Binding a ferredoxin, one trial at a time

How can a helical protein grip a surface that combines exposed backbone, small hydrophobic patches and a cluster of glutamates? Each calls for different chemistry, and burying a polar group without a partner is costly. That is the problem this Bacillaceae ferredoxin poses to a 94-residue minibinder.

Target sequence: MMPYFTWVDKETCIACGLCGAIAENVFDYDDEGLAYGKLDCNKGTSPIPTEDEEEFMEAYESCPTESIKKQSSPYR

Starting binder: DVVANFRRTLDRYKGKKYVAVQLKQALNLIQSGDVDAFDDFMADVDIDDLDIGDIDVDEVVDELEDLLENTTDKKIRRAILKFMSLILRYILKQ

Here is the predicted structure of the unmutated complex.
Amino acid sequence: MMPYFTWVDKETCIACGLCGAIAENVFDYDDEGLAYGKLDCNKGTSPIPTEDEEEFMEAYESCPTESIKKQSSPYR
Amino acid sequence: DVVANFRRTLDRYKGKKYVAVQLKQALNLIQSGDVDAFDDFMADVDIDDLDIGDIDVDEVVDELEDLLENTTDKKIRRAILKFMSLILRYILKQ
């Protein structure tokens, strides 16, 4: 089973703070309050650990602007 | 603080904000401890089918703040956070 990779599109993120509250081990916020994937500095190159997948999927599905991106292979 | 961020996010959009009665009804379900009915609503909800908003969003946010302050259950906390995300999605589509 292949893991997920993620990054946040900062151009569409509205800095609502919900994704980091839902999935605190996956997302953090920059100085402007925009979310980013914290495992890999928003590069989408580190697999989400299995123990964090449920919370990640909840954050991904919930994002009101669909700014969280997801795929089953590394980005780049 | 997640509620403070939520309020700041809402305040970026000018005008008075309202939510559909179905969202207030869902809030009532989780307030009363009917988590199964709340989860069913969240699984089935389509924001395009919800009523035009007539419930003041500030009243809903005040009640969500009380829920978050009084819950210690992580599953319920995440349910409330997902509901707050649904409210934002609803407001942004109005």

All structures and mutation effects here come from computational prediction, not measurement. Each trial mutates the current lead, the best binder so far, and is compared with it.

At the start, binder helix 1 lies against the target's Ile14, Cys16 and Leu18. Binder helix 5 runs from the target's Leu18, Ala21 and Ile22 to Pro64, forming salt bridges with glutamates along the way.

Problem. In the first trial, does Y13R/L81V loosen the binder's hold on the target?

Solution. Yes, the predicted hold is much weaker. In helix 5, Leu81 packs against target Ala21 and Ile22, whereas the shorter Val81 trades Ala21 for Leu18. Loop residue 13 loses its faint touch on target Ile14. Elsewhere, binder Phe6 leaves target Leu18, and binder Arg89 loses its hydrogen bond to target Ser62. Valine may fit this patch poorly, though either mutation could be responsible. The starting design stays.

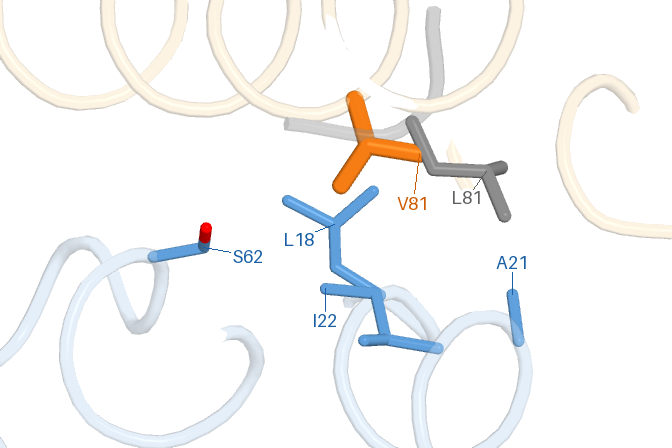
L81V beside target Leu18, Ala21, Ile22 and Ser62, with the old side chain gray, the new one orange and target residues blue. Each close-up shows one of several predicted models, with close polar atoms joined by dashes; the description keeps to bonds found in a majority of the models.

Problem. Is binding diminished in the N5M/K82S variant?

Solution. No, predicted binding is enhanced. Asn5 in helix 1 only grazes target Cys16 and Gly17, but Met5 settles against Gly17, Tyr29 and Gly33. Glycines leave room that a flexible, nonpolar chain plausibly fills. In helix 5, Ser82 gives up Lys82's packing on target Glu58.

Binder Val2 now packs on target Gly17 and Leu18, and binder Thr9 bonds to the target's Ile14 backbone. Lost are binder Phe6's packing on Leu18, Arg78's salt bridge to Glu54 and Arg89's bond to Ser62. Met5 is the likelier contributor, but it is not tested alone. Both mutations enter the current lead.

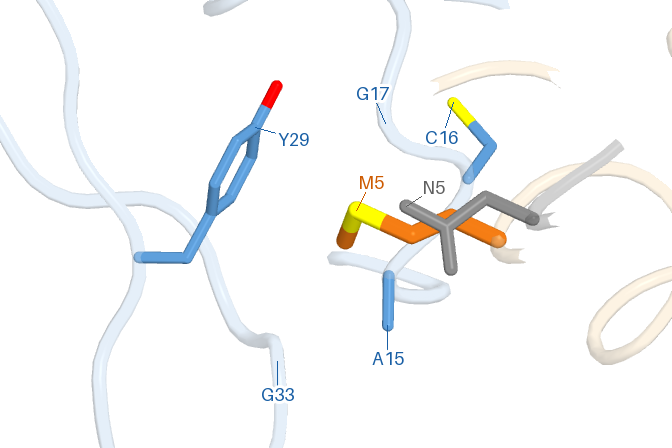
N5M with target Cys16, Gly17, Tyr29 and Gly33.

Problem. Is T9S/Y13H/K16S a favourable change?

Solution. Yes, it is predicted to be favourable. In helix 1, Ser9 keeps Thr9's hydrogen bond to the target's Ile14 backbone and its packing on Cys16, while losing the bond to Ala15 and the packing on Ile14. Binder loop residues His13 and Ser16 make no lasting contact. A smaller hydroxyl side chain may sit more easily here, but the contacts do not explain the gain. All three mutations are carried forward.

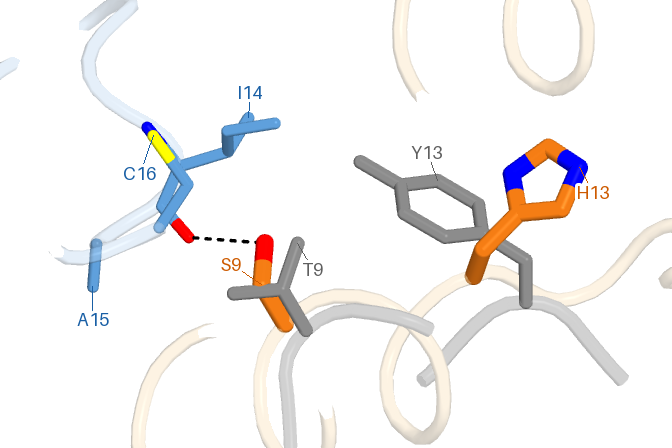
T9S and Y13H with target Ile14, Ala15 and Cys16.

Problem. Would V3F/L68Y hurt how this binder sticks?

Solution. Yes, it is predicted to hurt. Neither position, in helices 1 and 4, holds the target before or after. Binder His13 gains packing on target Ile14, but binder Arg77 loses its hydrogen bond to the target's Ala21 backbone. The larger aromatic rings may disturb the binder's own packing. Neither mutation is kept.

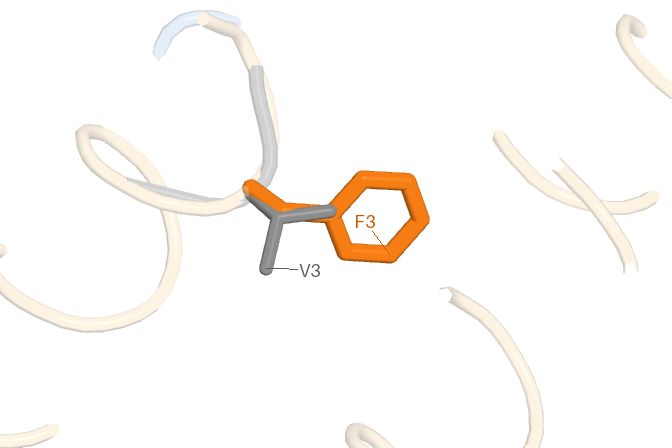
V3F, with no target residue near enough to draw.

Problem. How would binding shift with R12K/R78A?

Solution. It would likely weaken. Arg12 in helix 1 hydrogen-bonds to the target's Ile14 backbone, a bond the shorter lysine does not sustain. Arg78 in helix 5 packs on target Ile22 and Glu58 and forms a salt bridge with the latter, while alanine hardly reaches Glu58. Either loss could outweigh binder His13's new packing on Ile14. The current lead keeps both arginines.

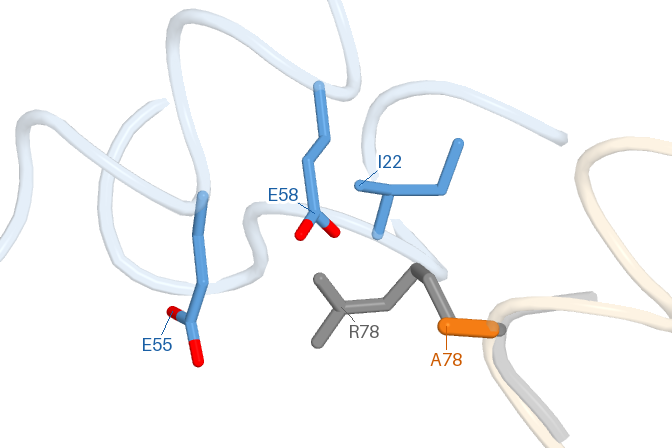
R78A with target Ile22, Glu55 and Glu58.

Problem. Is the effect of D44N/I47V on affinity positive, negative or null?

Solution. The predicted effect is negative. Position 44 in helix 3 and position 47 in a loop have no stable target contact in either form, yet binder Arg77 loses its bond to target Ala21. The effect is presumably indirect, and the pair is dropped.

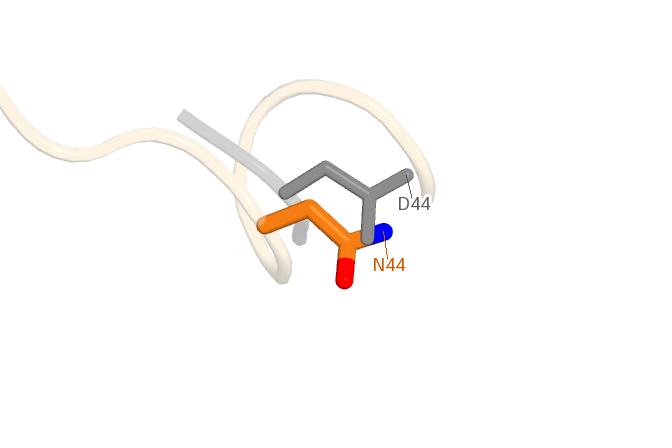
D44N, with no target residue within drawing range.

Problem. Does D44N/I52V reduce the hold?

Solution. No, the predicted hold is about the same. Loop position 52, like position 44, does not engage the target before or after. Since D44N is tolerated here, suspicion for the previous loss falls on I47V, although neither is tested alone. The current lead is unchanged.

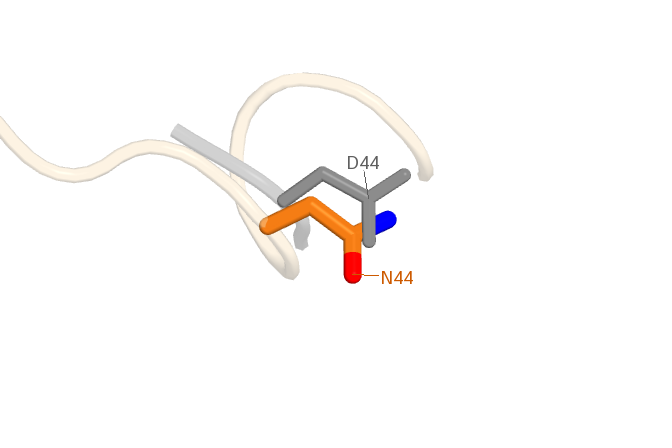
D44N, without any nearby target residue to show.

Problem. Is binding diminished by G15K/K75R/Y90F?

Solution. Yes, predicted binding is diminished. Loop position 15 and helix 5 positions 75 and 90 remain without steady target contacts. Binder His13 picks up target Ile14, but binder Arg89 loses its salt bridge to target Glu66. That loss may matter, though it cannot be traced to one mutation. None is kept.

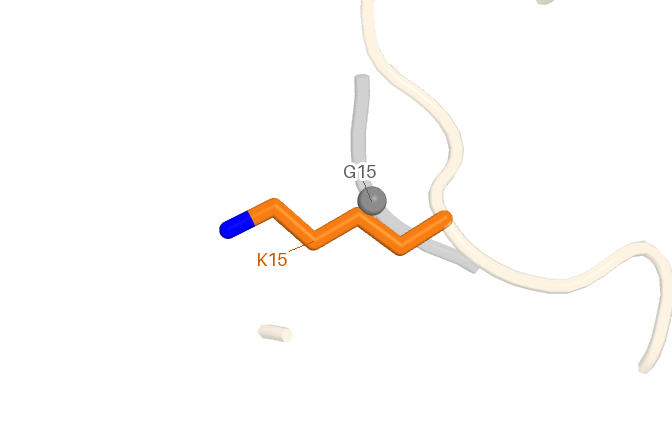
G15K, with no target residue close enough to appear.

Problem. Is S9E/R77M favourable for binding?

Solution. No, it is predicted to be strongly unfavourable, and no reliable binding arrangement emerges. Glutamate brings bulk and negative charge to where Ser9 meets target Ile14 and Cys16. In helix 5, methionine cannot replace Arg77's side chain as a hydrogen-bond donor to target Ala21. Either could be the cause, and both are discarded.

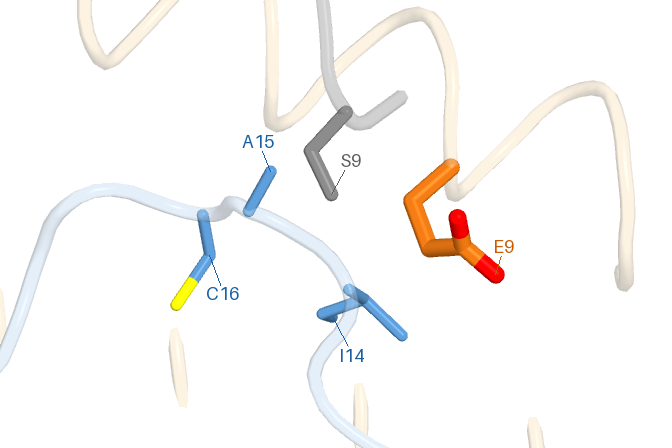
S9E with target Ile14, Ala15 and Cys16.

Problem. Would V2T/L92F hurt binding?

Solution. Yes, it is predicted to hurt badly. Val2 in helix 1 packs on target Gly17, Leu18 and Ala21, while Thr2 retains only Ala21. Threonine has valine's shape, but its hydroxyl may suit this nonpolar patch poorly. In helix 5, Leu92 brushes target Ile14, Pro64 and Thr65, whereas Phe92 packs on Ile14 alone. That closer contact does not rescue the pair, and the current lead stands.

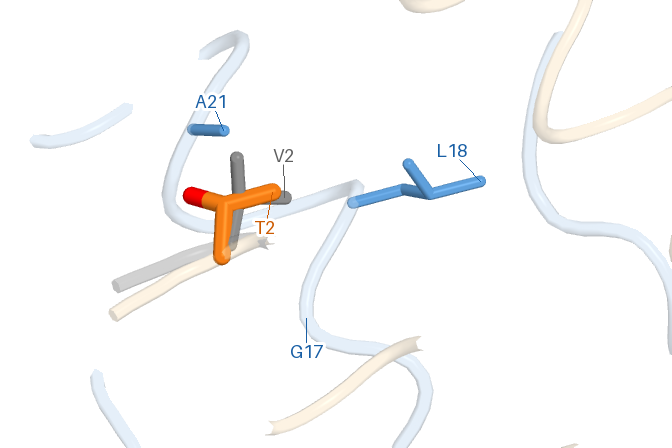
V2T with target Gly17, Leu18 and Ala21.

Problem. How would binding shift if helix 5 took on R78N/R89N/L92I?

Solution. It would probably weaken sharply. Asn78 hydrogen-bonds to target Glu58 but lacks arginine's salt bridge and packing. Arg89 bonds to the target's Glu61 and Cys63 backbone, packs on Pro64 and pairs with Glu66, whereas Asn89 merely skims Pro64. Ile92, like leucine, touches the target only lightly. A new salt bridge from binder Lys74 to target Glu55 does not compensate. This acidic surface seems to need reach and positive charge, and the variant is dropped.

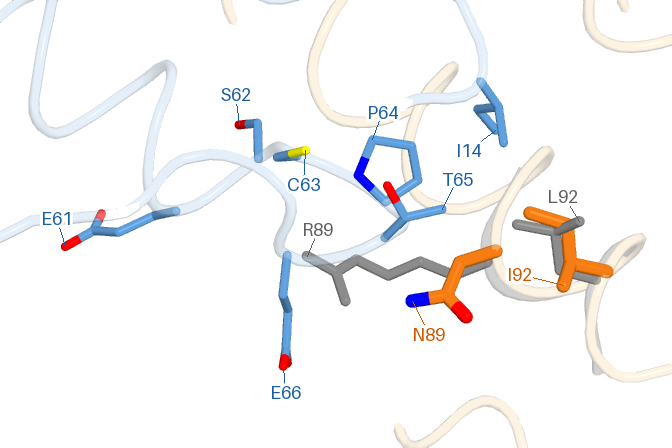
R89N and L92I with target Ile14, Glu61, Cys63, Pro64 and Glu66.

Problem. What effect does M5R/L81H have on affinity?

Solution. The predicted effect is strongly negative, with no dependable placement on the target. Arginine puts a charge where Met5 meets target Gly17, Tyr29 and Gly33. Histidine puts a polar ring where Leu81 covers target Ala21 and Ile22. Either may be costly to bury, and neither is retained.

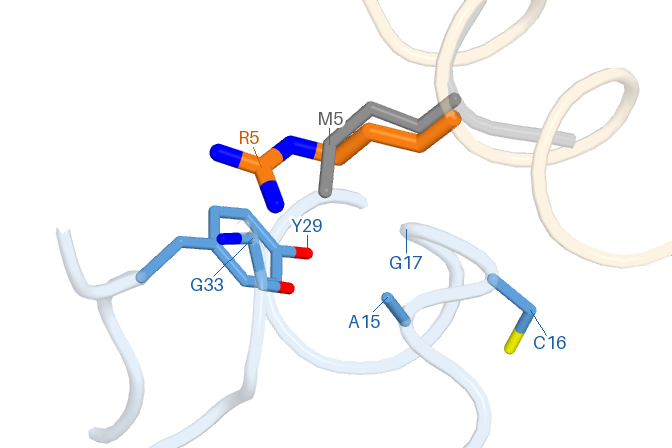
M5R, overlaid on the current lead's pose, with target Gly17, Tyr29 and Gly33.

Problem. Does F6V/S85V reduce the hold?

Solution. Yes, the predicted hold drops steeply, and the binder's position becomes uncertain. Phe6 in helix 1 bonds to target Cys16 backbone to backbone, so its ring may matter indirectly, by positioning the helix. Ser85 in helix 5 packs on target Ser62 and bonds to its backbone. Valine has no hydroxyl to offer there and may crowd the spot. The current lead keeps both residues.

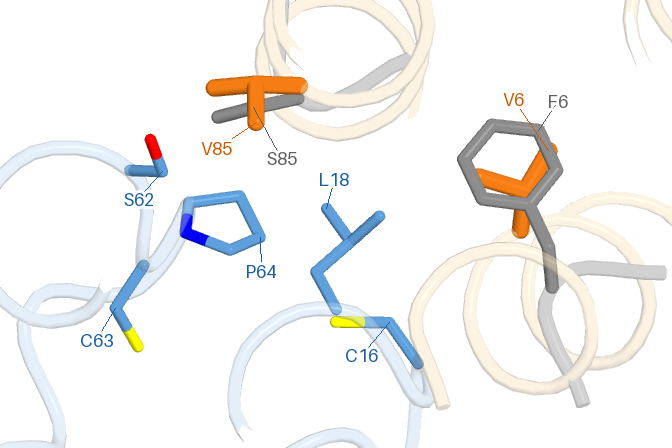
S85V and F6V, placed on the current lead's pose, with target Cys16, Leu18 and Ser62.

Problem. Is binding diminished in the R78N/L88K/R89I variant?

Solution. Yes, predicted binding is greatly diminished, and no convincing complex forms. Helix 5 loses the arginines that pair with target Glu58 and Glu66. Lysine also puts a charge where Leu88 packs on target Ile14, Cys16 and Pro64, a hydrophobic patch unlikely to welcome it. The effects cannot be separated, and the variant is set aside.

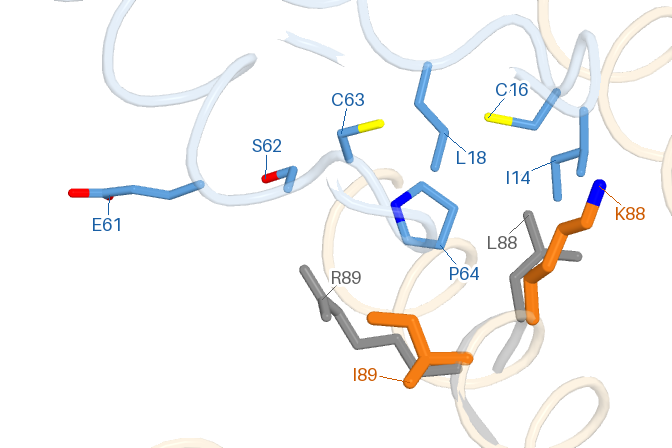
R89I and L88K, overlaid on the current lead's pose, with target Ile14, Cys16, Glu61 and Pro64.

Problem. Is V2I/F6P a favourable change?

Solution. No, the prediction is far less favourable and offers no trustworthy pose. Isoleucine is a modest enlargement of Val2 against target Gly17, Leu18 and Ala21. Proline is the stronger suspect, since it lacks a backbone NH and may distort helix 1 just where Phe6 bonds to target Cys16. Neither is adopted.

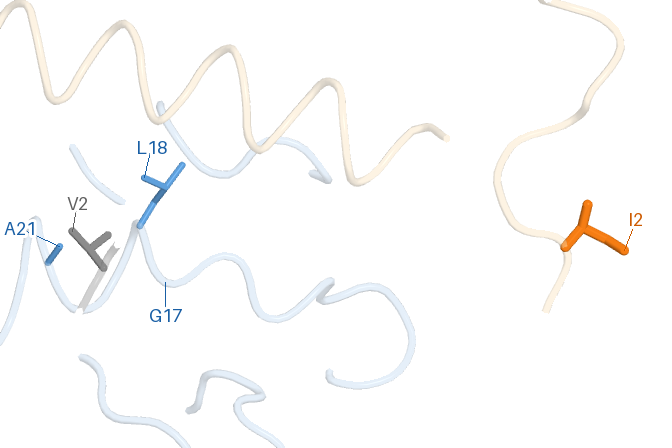
V2I, placed on the current lead's pose, with target Gly17, Leu18 and Ala21.

Problem. Would V2S/M5E/F6L hurt binding?

Solution. Yes, it is predicted to hurt severely, leaving no clear binding mode. Serine and glutamate replace nonpolar cover over target Gly17, Leu18, Ala21 and Tyr29 with groups that prefer water. Leucine removes Phe6's ring beside the backbone bond to target Cys16. Any of these could unseat helix 1, and the current lead stays.

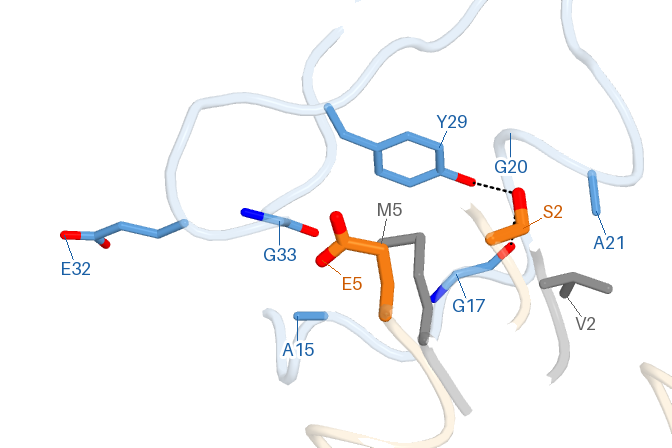
V2S and M5E with target Gly17, Ala21, Tyr29, Glu32 and Gly33.

Problem. How would binding shift with M5F/R77L/S85L?

Solution. It would likely weaken greatly, and the modelled binder finds no reliable seat. Phenylalanine may be too rigid for Met5's place by target Gly17, Tyr29 and Gly33. The leucines cannot offer the polar groups that Arg77 and Ser85 present to the target backbone at Ala21 and Ser62. Added hydrophobicity is apparently not enough, and these mutations are dropped.

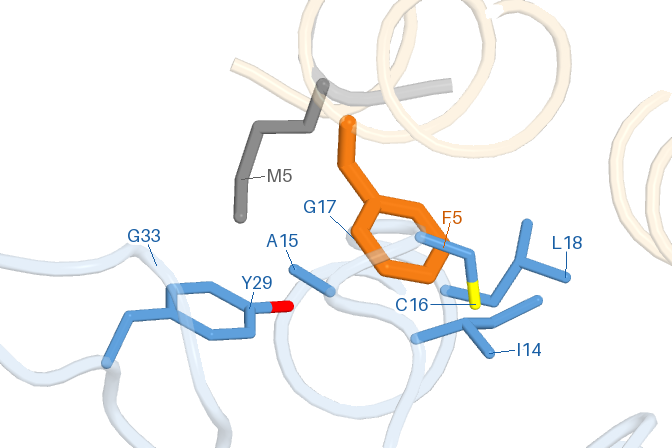
M5F, overlaid on the current lead's pose, with target Gly17, Tyr29 and Gly33.

The best design overall comes from the third trial and carries N5M/T9S/Y13H/K16S/K82S. It is predicted to bind far better than the start, with a confidently modelled interface.

Final binder: DVVAMFRRSLDRHKGSKYVAVQLKQALNLIQSGDVDAFDDFMADVDIDDLDIGDIDVDEVVDELEDLLENTTDKKIRRAILSFMSLILRYILKQ

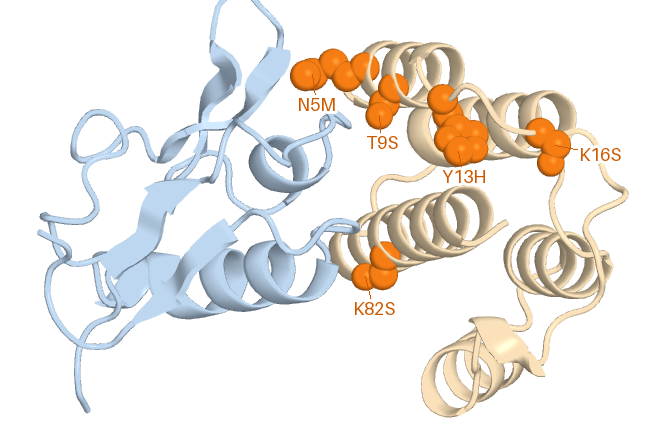
The final complex, with the target pale blue, the binder pale orange and side chains that differ from the start as orange spheres.

What does this target want? Every trial combines mutations, so single-position preferences are inferences. In binder helix 1, the predictions favour nonpolar Val2 over target Gly17, Leu18 and Ala21, flexible Met5 against Gly17, Tyr29 and Gly33, and retaining Phe6 beside Cys16. Small, hydroxyl-bearing Ser9 and long Arg12 bond to the target's Ile14 backbone.

In binder helix 5, they favour hydrophobic Leu81, Met84 and Leu88 over target Ala21/Ile22, Leu18 and Ile14/Cys16/Pro64 respectively, though Met84 is never varied. Arg77 and small, polar Ser85 bond to the target backbone. Arg78 and Arg89 supply the length and charge to reach target Glu58 and Glu66.

The predictions disfavour polar or charged groups on the nonpolar patches, bulkier residues at binder positions 9 and 85, proline at position 6, and shortening or neutralising the interface arginines. Even conservative mutations away from the target can lower predicted binding.